The target was a flavin reductase from Micromonosporaceae: MLVPRTEHVGERPSWDCRVCGRPWPCATAKVELAEQYHHFSHGLSVYLGSCMIEAIDDWAAGTGGPPADLYERFLGWADPGIA

The starting antibody Fv, numbered sequentially along each chain, was: VH: EVQLVESGGGLVQPGGSLRLSCAASGFTFSDYLMNWVRQAPGKGLEWVGEILKKKKKYTTHYAESVKGRFTISRDDSKNSLYLQMNSLKTEDTAVYYCARGGTSESSSMEESSGLDPWGQGTTVTVSS VL: DIVMTQTPLSLSVTPGQPASISCKSSQSVLPKLIARLLNWVLQKPGQSPQRLIYEATKRASGVPDRFSGSGSGTDFTLKISRVEAEDVGVYYCMQSFPPPTFGQGTKLEIK

Computed backbone of the complex, before any changes:
Amino acid sequence: MLVPRTEHVGERPSWDCRVCGRPWPCATAKVELAEQYHHFSHGLSVYLGSCMIEAIDDWAAGTGGPPADLYERFLGWADPGIA
Amino acid sequence: EVQLVESGGGLVQPGGSLRLSCAASGFTFSDYLMNWVRQAPGKGLEWVGEILKKKKKYTTHYAESVKGRFTISRDDSKNSLYLQMNSLKTEDTAVYYCARGGTSESSSMEESSGLDPWGQGTTVTVSS
Amino acid sequence: DIVMTQTPLSLSVTPGQPASISCKSSQSVLPKLIARLLNWVLQKPGQSPQRLIYEATKRASGVPDRFSGSGSGTDFTLKISRVEAEDVGVYYCMQSFPPPTFGQGTKLEIK
């Protein structure tokens, strides 16, 4: 399985990027993942989907609850990502 | 009325140091990412760096041209943004603007919504 | 770093006539992301920059509706439907992907 190479990963349990502090996937993570997975876009969707599931679990355990628009945040930017 | 006012510019020799300030008013300063942008005489705009908010541990990022020499900080209790400039070079001569970035709280919006508003600028001249 | 290329670099327009400024991004990956990070900024003579357009097409508060932004992929356009004397200055496209970068600027003058 292709391993993500970007250093911009979500810090649990906040899911802010550990490098830039922005909500993950941050803009840098998106570009670097899209470049790495340009020949394997299904693998990218599987990876992002697994991250979304983990984030839902993390936020369910917290007091703030999950943010709205989880699909758009984790997956929506990648599905129509054909340049 | 949202306002950003820079101060601290002046004439300094190469290798010197200078500290710029930006006073913010008219908005909840602590909710926003803040940026520095500069403009060399007769040239275009160049991003210098940014600082995130307290919830994001005040993370900073810098343009490669200033990394290691410039330090951005903020004091949310004073609604103030700072730029510490060390080891100044003649190519650092510019008008320096502070500019308000995004809030980085929305999971459905991109973190950067551009820079708005901009301050009036403060002039830094690095000359022998 | 993403290079933003503006054309033309200088524009001279008769008042009341339209003007159009082009901005091309070197980043072809995730064009919808780039469009959401695309801004237009105006610097009037002797003034600080002010935001005109964000997210490629959305006017900032207080910006007249004669200004419009469009574009997709790597190609973006700022249009002024009828240029007025107060529109003189230098127009920059700006992308907010880290690190943020600006186009070279387009100087708009009145004939």

All structures and changes in binding below were computed, not measured.

The first mutant changed heavy-chain serine 104 to isoleucine and light-chain leucine 30 to tryptophan, and it underperformed the starting sequence in silico. Ser104 had only grazed target Pro23, but Leu30 had nestled against target Lys30, Val31, Ala34 and Trp77. The mutant could not be placed reliably, so crowding of that helical patch by the bulky indole is only a possibility.

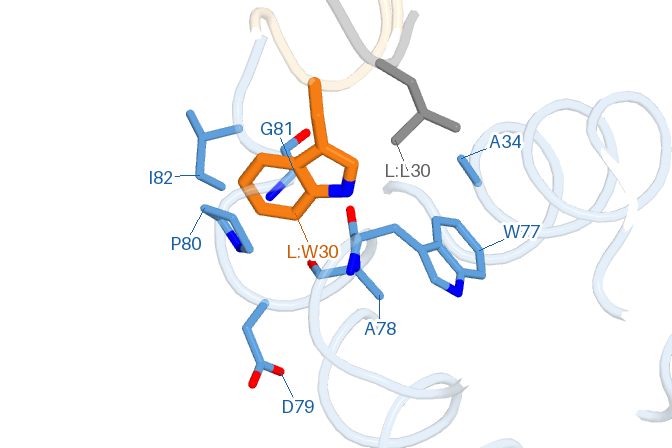
Light-chain leucine 30 to tryptophan, overlaid on the parent pose near target Ala34 and Trp77, with the old side chain gray, the new one orange and target residues blue. Only one of the repeated predictions is pictured each time, with dashes for its possible hydrogen bonds; only those that persist from model to model count as bonds in the text.

Changing heavy-chain serine 108 to asparagine and light-chain serine 28 to tyrosine was predicted to impair binding. Ser108, in CDR-H3, had brushed target Asp69, and Ser28, in CDR-L1, had no lasting contact. These sparse contacts did not explain the loss, and the new binding mode was uncertain.

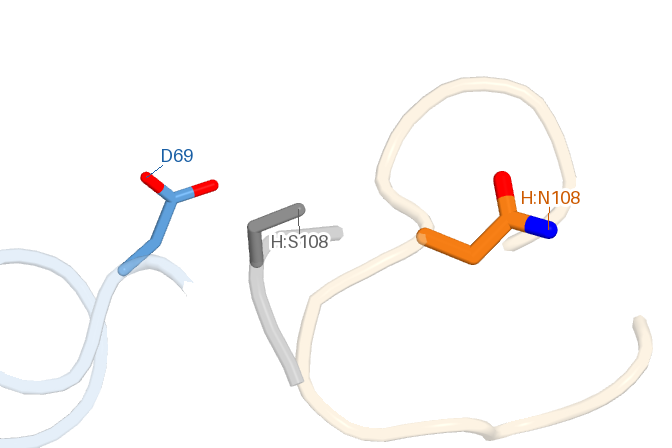
Heavy-chain serine 108 to asparagine, overlaid on the parent pose beside target Asp69.

With heavy-chain leucine 52 to alanine and light-chain phenylalanine 97 to glycine, predicted affinity was lower. Leu52 in CDR-H2 had rested on target Gly21, while Phe97 in CDR-L3 had covered target Ala27, Thr28 and Val31. No dependable structure emerged, but both substitutions removed nonpolar surface that had probably helped exclude water.

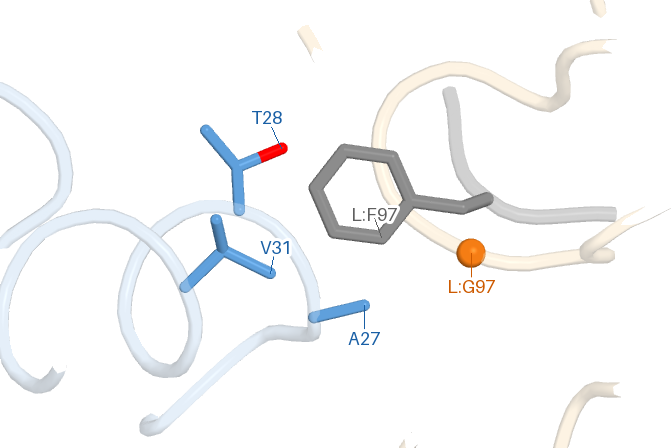
Light-chain phenylalanine 97 to glycine, with target Ala27, Thr28 and Val31.

Heavy-chain serine 108 to phenylalanine, paired with light-chain proline 31 to threonine, was predicted to be deleterious. The pair put a large ring where serine had skimmed target Asp69 and removed a proline that had lain against target Ala83. Crowding or a floppier CDR-L1 could have been responsible, though the complex was too uncertain to tell.

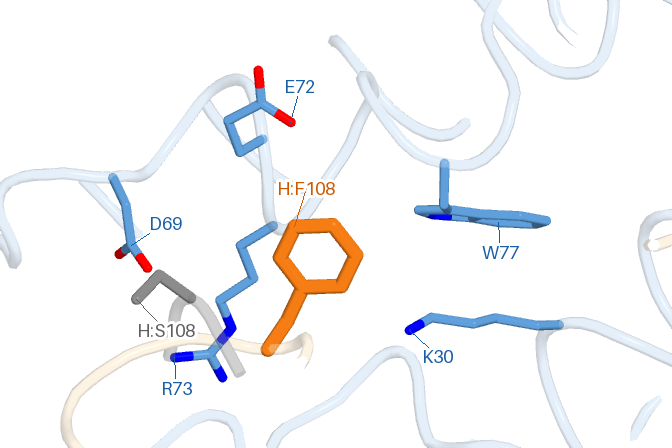
Heavy-chain serine 108 to phenylalanine, near target Asp69, Glu72 and Arg73.

Next came heavy-chain serine 107 to arginine with light-chain leucine 30 to glycine, which was predicted to diminish binding. Ser107 had sat against target Arg73, where another positive charge might be repelled, and glycine offered no side chain for the helical patch under Leu30. Both explanations are inferences, since the mutant had no convincing placement.

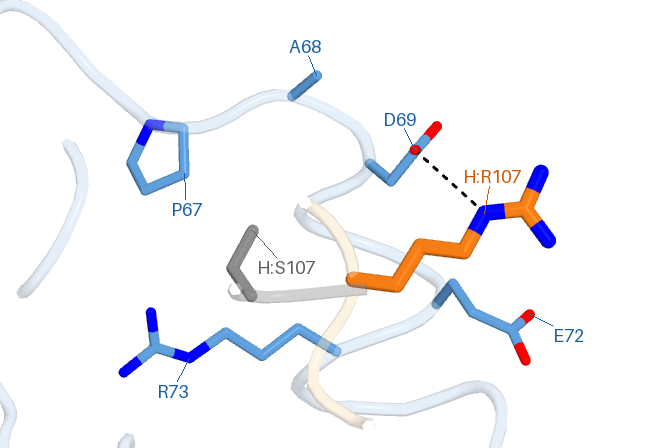
Heavy-chain serine 107 to arginine, near target Asp69, Glu72 and Arg73.

The mutant carrying heavy-chain glycine 101 to glutamate and light-chain leucine 37 to threonine outperformed the start in silico and became the parent sequence. Neither original residue had engaged the target steadily, nor did Thr37. Glu101, however, formed a salt bridge with target Arg22, already the partner of heavy-chain Glu50; arginine's broad guanidinium group can serve more than one carboxylate. Further along CDR-H3, Ser107 stopped leaning on target Arg73, while Ser108 settled against target Pro67 and hydrogen-bonded to target Asp69 and, through its backbone, Arg73. The salt bridge plausibly helped, but this comparison did not separate the two substitutions.

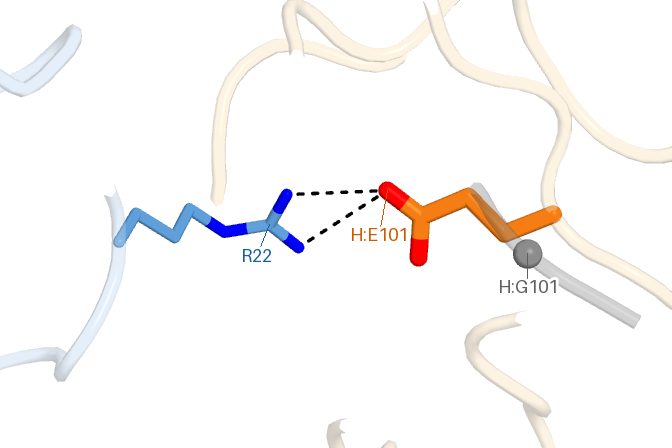
Heavy-chain glycine 101 to glutamate, with target Arg22.

On that background, heavy-chain leucine 52 to valine plus heavy-chain serine 108 to alanine was predicted to impair binding severely. Ser108 had been using both its side chain and its backbone to hydrogen-bond with target Asp69 and Arg73. Alanine lacks the hydroxyl, and valine may have been too short to replace Leu52 against target Gly21. The mutant's own contacts could not be established.

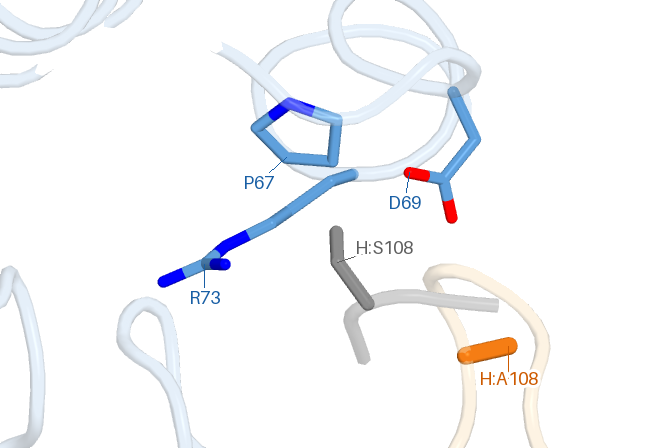
Heavy-chain serine 108 to alanine, overlaid on the parent pose with target Pro67, Asp69 and Arg73.

Two neighboring heavy-chain substitutions, serine 108 to tyrosine and methionine 109 to tryptophan, gave much lower predicted affinity. Met109 had lain along target Glu72 and Arg73, beside the hydrogen bonds of Ser108. No trustworthy arrangement was found, perhaps because two large rings could not fit where a small residue and a flexible one had been.

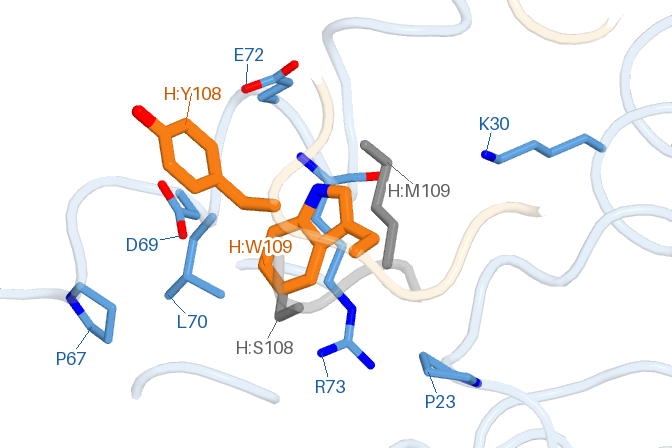
Heavy-chain serine 108 to tyrosine and methionine 109 to tryptophan, near target Pro67, Asp69, Glu72 and Arg73.

Combining heavy-chain methionine 109 to tyrosine with light-chain phenylalanine 97 to leucine was predicted to be deleterious. Tyr109 kept target Arg73 but lost Glu72, and Leu97 kept target Ala27 but lost Val31. Heavy-chain Ser108 and Glu110 also slipped off target Pro67 and Pro23, respectively. New contacts, including a salt bridge from light-chain Arg36 to target Glu72, apparently did not make up for the thinner packing.

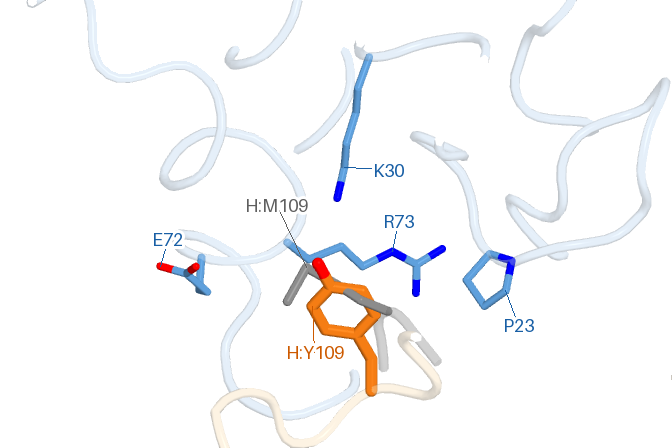
Heavy-chain methionine 109 to tyrosine, near target Glu72 and Arg73.

On its own, light-chain lysine 32 to histidine was predicted to boost binding, and it was carried forward. Lys32 in CDR-L1 had leaned on Ile82 and Ala83 at the target's C-terminus, whereas histidine hydrogen-bonded to the backbone of target Trp77. Heavy-chain Leu52 also gained contact with target Arg22. A compact, mostly neutral ring may have suited this edge of the site better than a long, charged side chain.

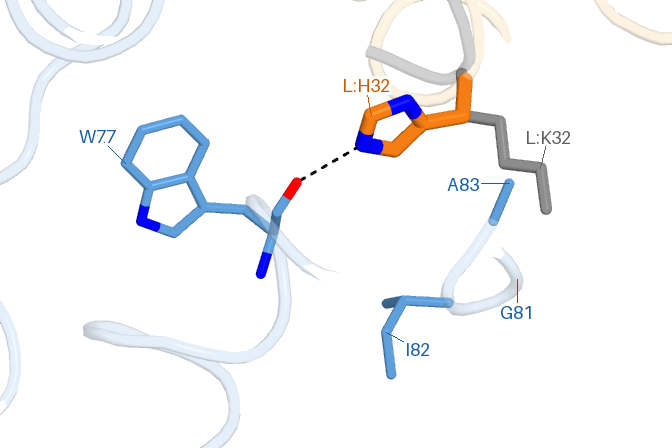
Light-chain lysine 32 to histidine, with target Trp77, Ile82 and Ala83.

The mutant with heavy-chain lysine 56 to asparagine and heavy-chain serine 107 to asparagine underperformed the new parent sequence in silico. Position 56 traded a salt bridge with target Asp16 for a hydrogen bond to the backbone of target Gly21. Position 107 lost its hydrogen bond to target Asp69, and neighboring Ser108 lost its backbone bonds to target Asp69 and Arg73. Either disruption could account for the drop.

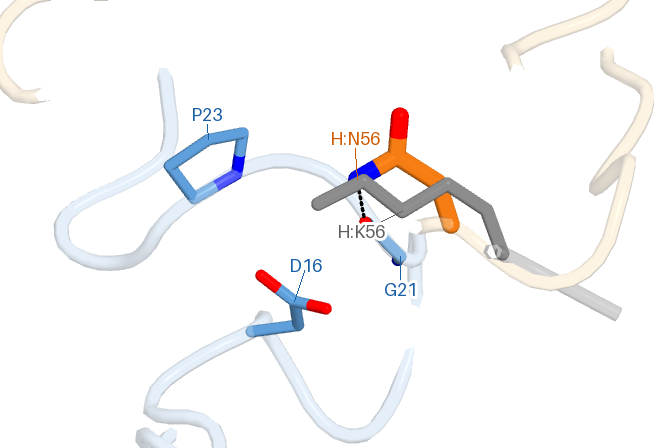
Heavy-chain lysine 56 to asparagine, with target Asp16, Gly21 and Pro23.

Light-chain threonine 37 to leucine, which restored the starting residue, was predicted to diminish binding sharply. Thr37 had no persistent contact with the target and the mutant could not be positioned with confidence, so contacts did not explain this result. An indirect effect on loop shape is possible.

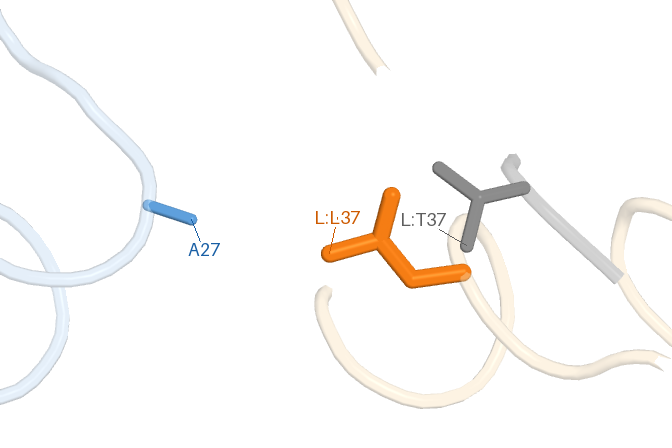
Light-chain threonine 37 to leucine, beside target Ala27.

Heavy-chain leucine 33 to asparagine, together with light-chain threonine 37 to leucine, was predicted to improve binding, and both entered the parent sequence. Heavy-chain position 33, in CDR-H1, only grazed target Arg22 before and after, and Leu37 just reached target Ala27. Elsewhere, heavy-chain Lys56 gained target Pro23, heavy-chain Met109 exchanged target Glu72 for Pro25, and light-chain Val29 gained target Val31, while light-chain Pro98 left target Arg22. Only Asn33 distinguished this mutant from the previous one, so it made the difference in the Leu37 background, perhaps by letting the surrounding loops settle differently.

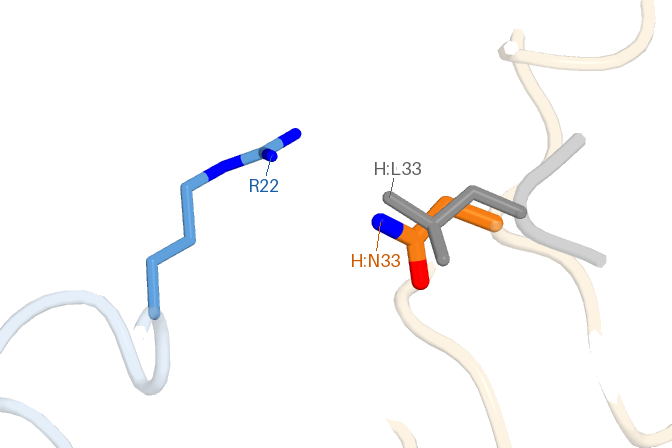
Heavy-chain leucine 33 to asparagine, beside target Arg22.

After heavy-chain methionine 109 to leucine and heavy-chain glutamate 110 to tryptophan, predicted affinity was far lower. Met109 had pressed against target Pro25 and Arg73, and Glu110 against target Pro23. Their replacements made only glancing contacts, leucine with target Lys30 and Asp69 and tryptophan with target Arg22. Heavy-chain Lys56, His61 and Ser108 lost contacts too, suggesting that a poor CDR-H3 fit disturbed the wider interface.

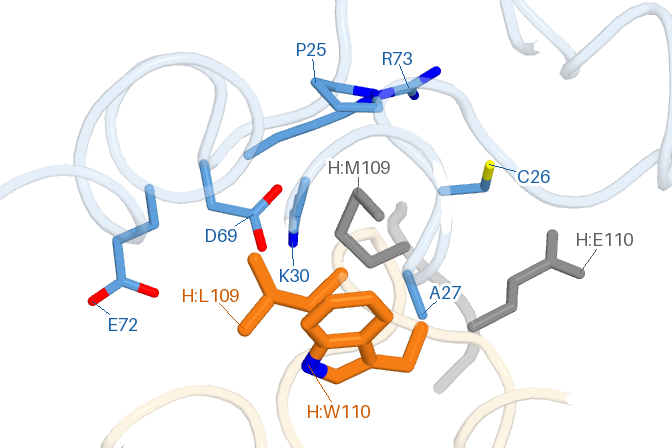
Heavy-chain methionine 109 to leucine and glutamate 110 to tryptophan, near target Pro25, Lys30, Asp69 and Arg73.

Another heavy-chain pair, glutamate 50 to proline and lysine 56 to arginine, underperformed in silico. Arg56 preserved the salt bridge with target Asp16 and the contact with target Pro23, though it fitted less closely against Asp16. Pro50 gave up the salt bridge with target Arg22. That seems the likelier cost, but neither substitution was tested alone.

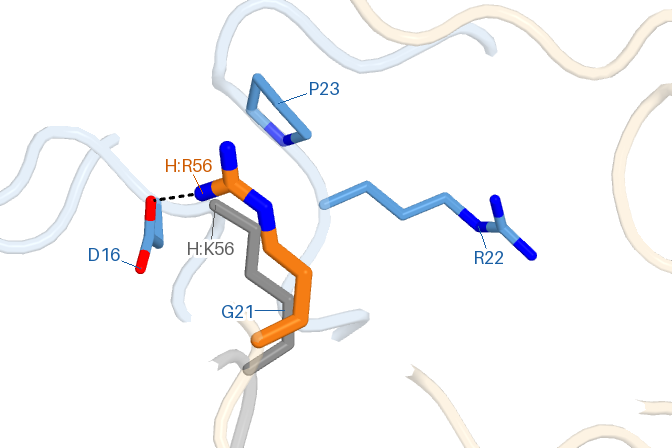
Heavy-chain lysine 56 to arginine, with target Asp16 and Pro23.

Heavy-chain leucine 52 to isoleucine with heavy-chain glutamate 110 to aspartate was predicted to be strongly deleterious. Ile52 held target Arg22 but lost Gly21, while Asp110 still met target Pro23. Heavy-chain Lys56 left target Asp16 and Pro23, with heavy-chain Lys55 taking over the salt bridge and heavy-chain Thr59 reaching target Cys20. Isoleucine branches closer to the backbone than leucine and may have shifted CDR-H2, although the shorter acid could also have contributed.

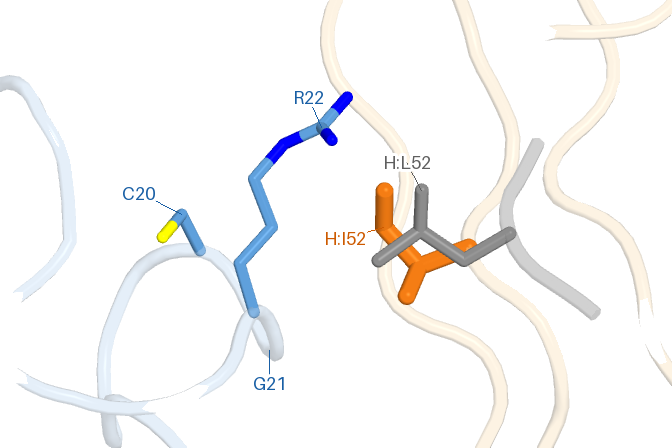
Heavy-chain leucine 52 to isoleucine, with target Cys20, Gly21 and Arg22.

Changing heavy-chain glutamate 50 to glutamine and light-chain leucine 30 to valine was predicted to impair binding greatly. Gln50 reduced the salt bridge with target Arg22 to a hydrogen bond, and Val30 kept target Lys30, Val31 and Trp77 but no longer reached Ala34. Heavy-chain Met109 also lost target Pro25, and light-chain Leu33 lost target Lys30. Light-chain Arg36 no longer sat near the like charge of target Lys30, but any relief was apparently outweighed.

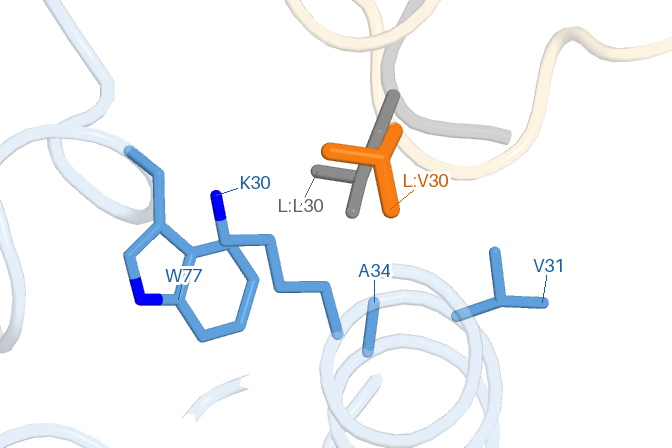
Light-chain leucine 30 to valine, with target Lys30, Val31, Ala34 and Trp77.

The best sequence overall carried heavy-chain leucine 33 to asparagine, heavy-chain glycine 101 to glutamate and light-chain lysine 32 to histidine, with light-chain position 37 back at leucine. Its predicted affinity was far higher than that of the start, and its interface was modelled with moderate confidence: VH: EVQLVESGGGLVQPGGSLRLSCAASGFTFSDYNMNWVRQAPGKGLEWVGEILKKKKKYTTHYAESVKGRFTISRDDSKNSLYLQMNSLKTEDTAVYYCAREGTSESSSMEESSGLDPWGQGTTVTVSS VL: DIVMTQTPLSLSVTPGQPASISCKSSQSVLPHLIARLLNWVLQKPGQSPQRLIYEATKRASGVPDRFSGSGSGTDFTLKISRVEAEDVGVYYCMQSFPPPTFGQGTKLEIK

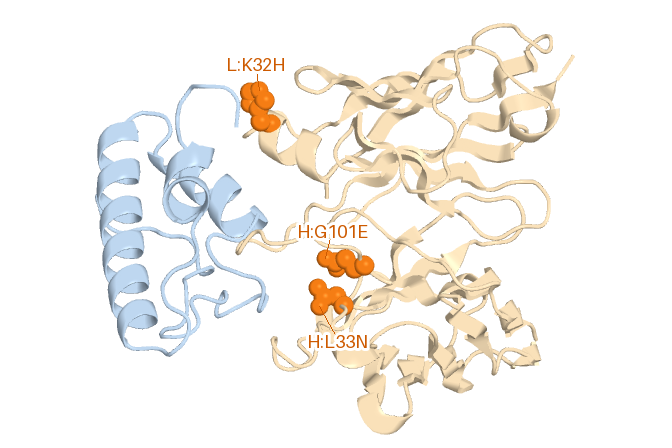
The final complex, with the target pale blue, the binder pale orange and side chains that differ from the start as orange spheres.

Taken together, the predictions favored complementary charges around the target's loop from Asp16 to Pro25. On the heavy chain, that meant glutamates at 50 and 101 for target Arg22 and lysine at 56 for target Asp16, supported by Leu52 on target Gly21 and Arg22 and His61 on target Cys20. In CDR-H3 they favored small, hydrogen-bonding serines at 107 and 108 near target Asp69 and Arg73, flexible Met109 against target Pro25 and Arg73, and Glu110 on target Pro23, with Glu111 pairing with target Lys30.

On the light chain, the predictions favored well-sized hydrophobic residues, notably Leu30 and Phe97, over the target's helical surface around Ala27, Val31 and Ala34. Histidine was preferred to lysine at light-chain 32, although in the final model it rested on target Ala83 instead of bonding to Trp77. Light-chain Leu37 fared much better alongside heavy-chain Asn33, so residues with little direct contact also mattered. The models disfavored mutants that enlarged heavy-chain 107 to 110, removed the charge at heavy-chain 50 or 56, or reshaped heavy-chain Leu52 or light-chain Leu30 and Phe97, even conservatively. Most of those substitutions came in pairs, so the preference at any single position remains an inference.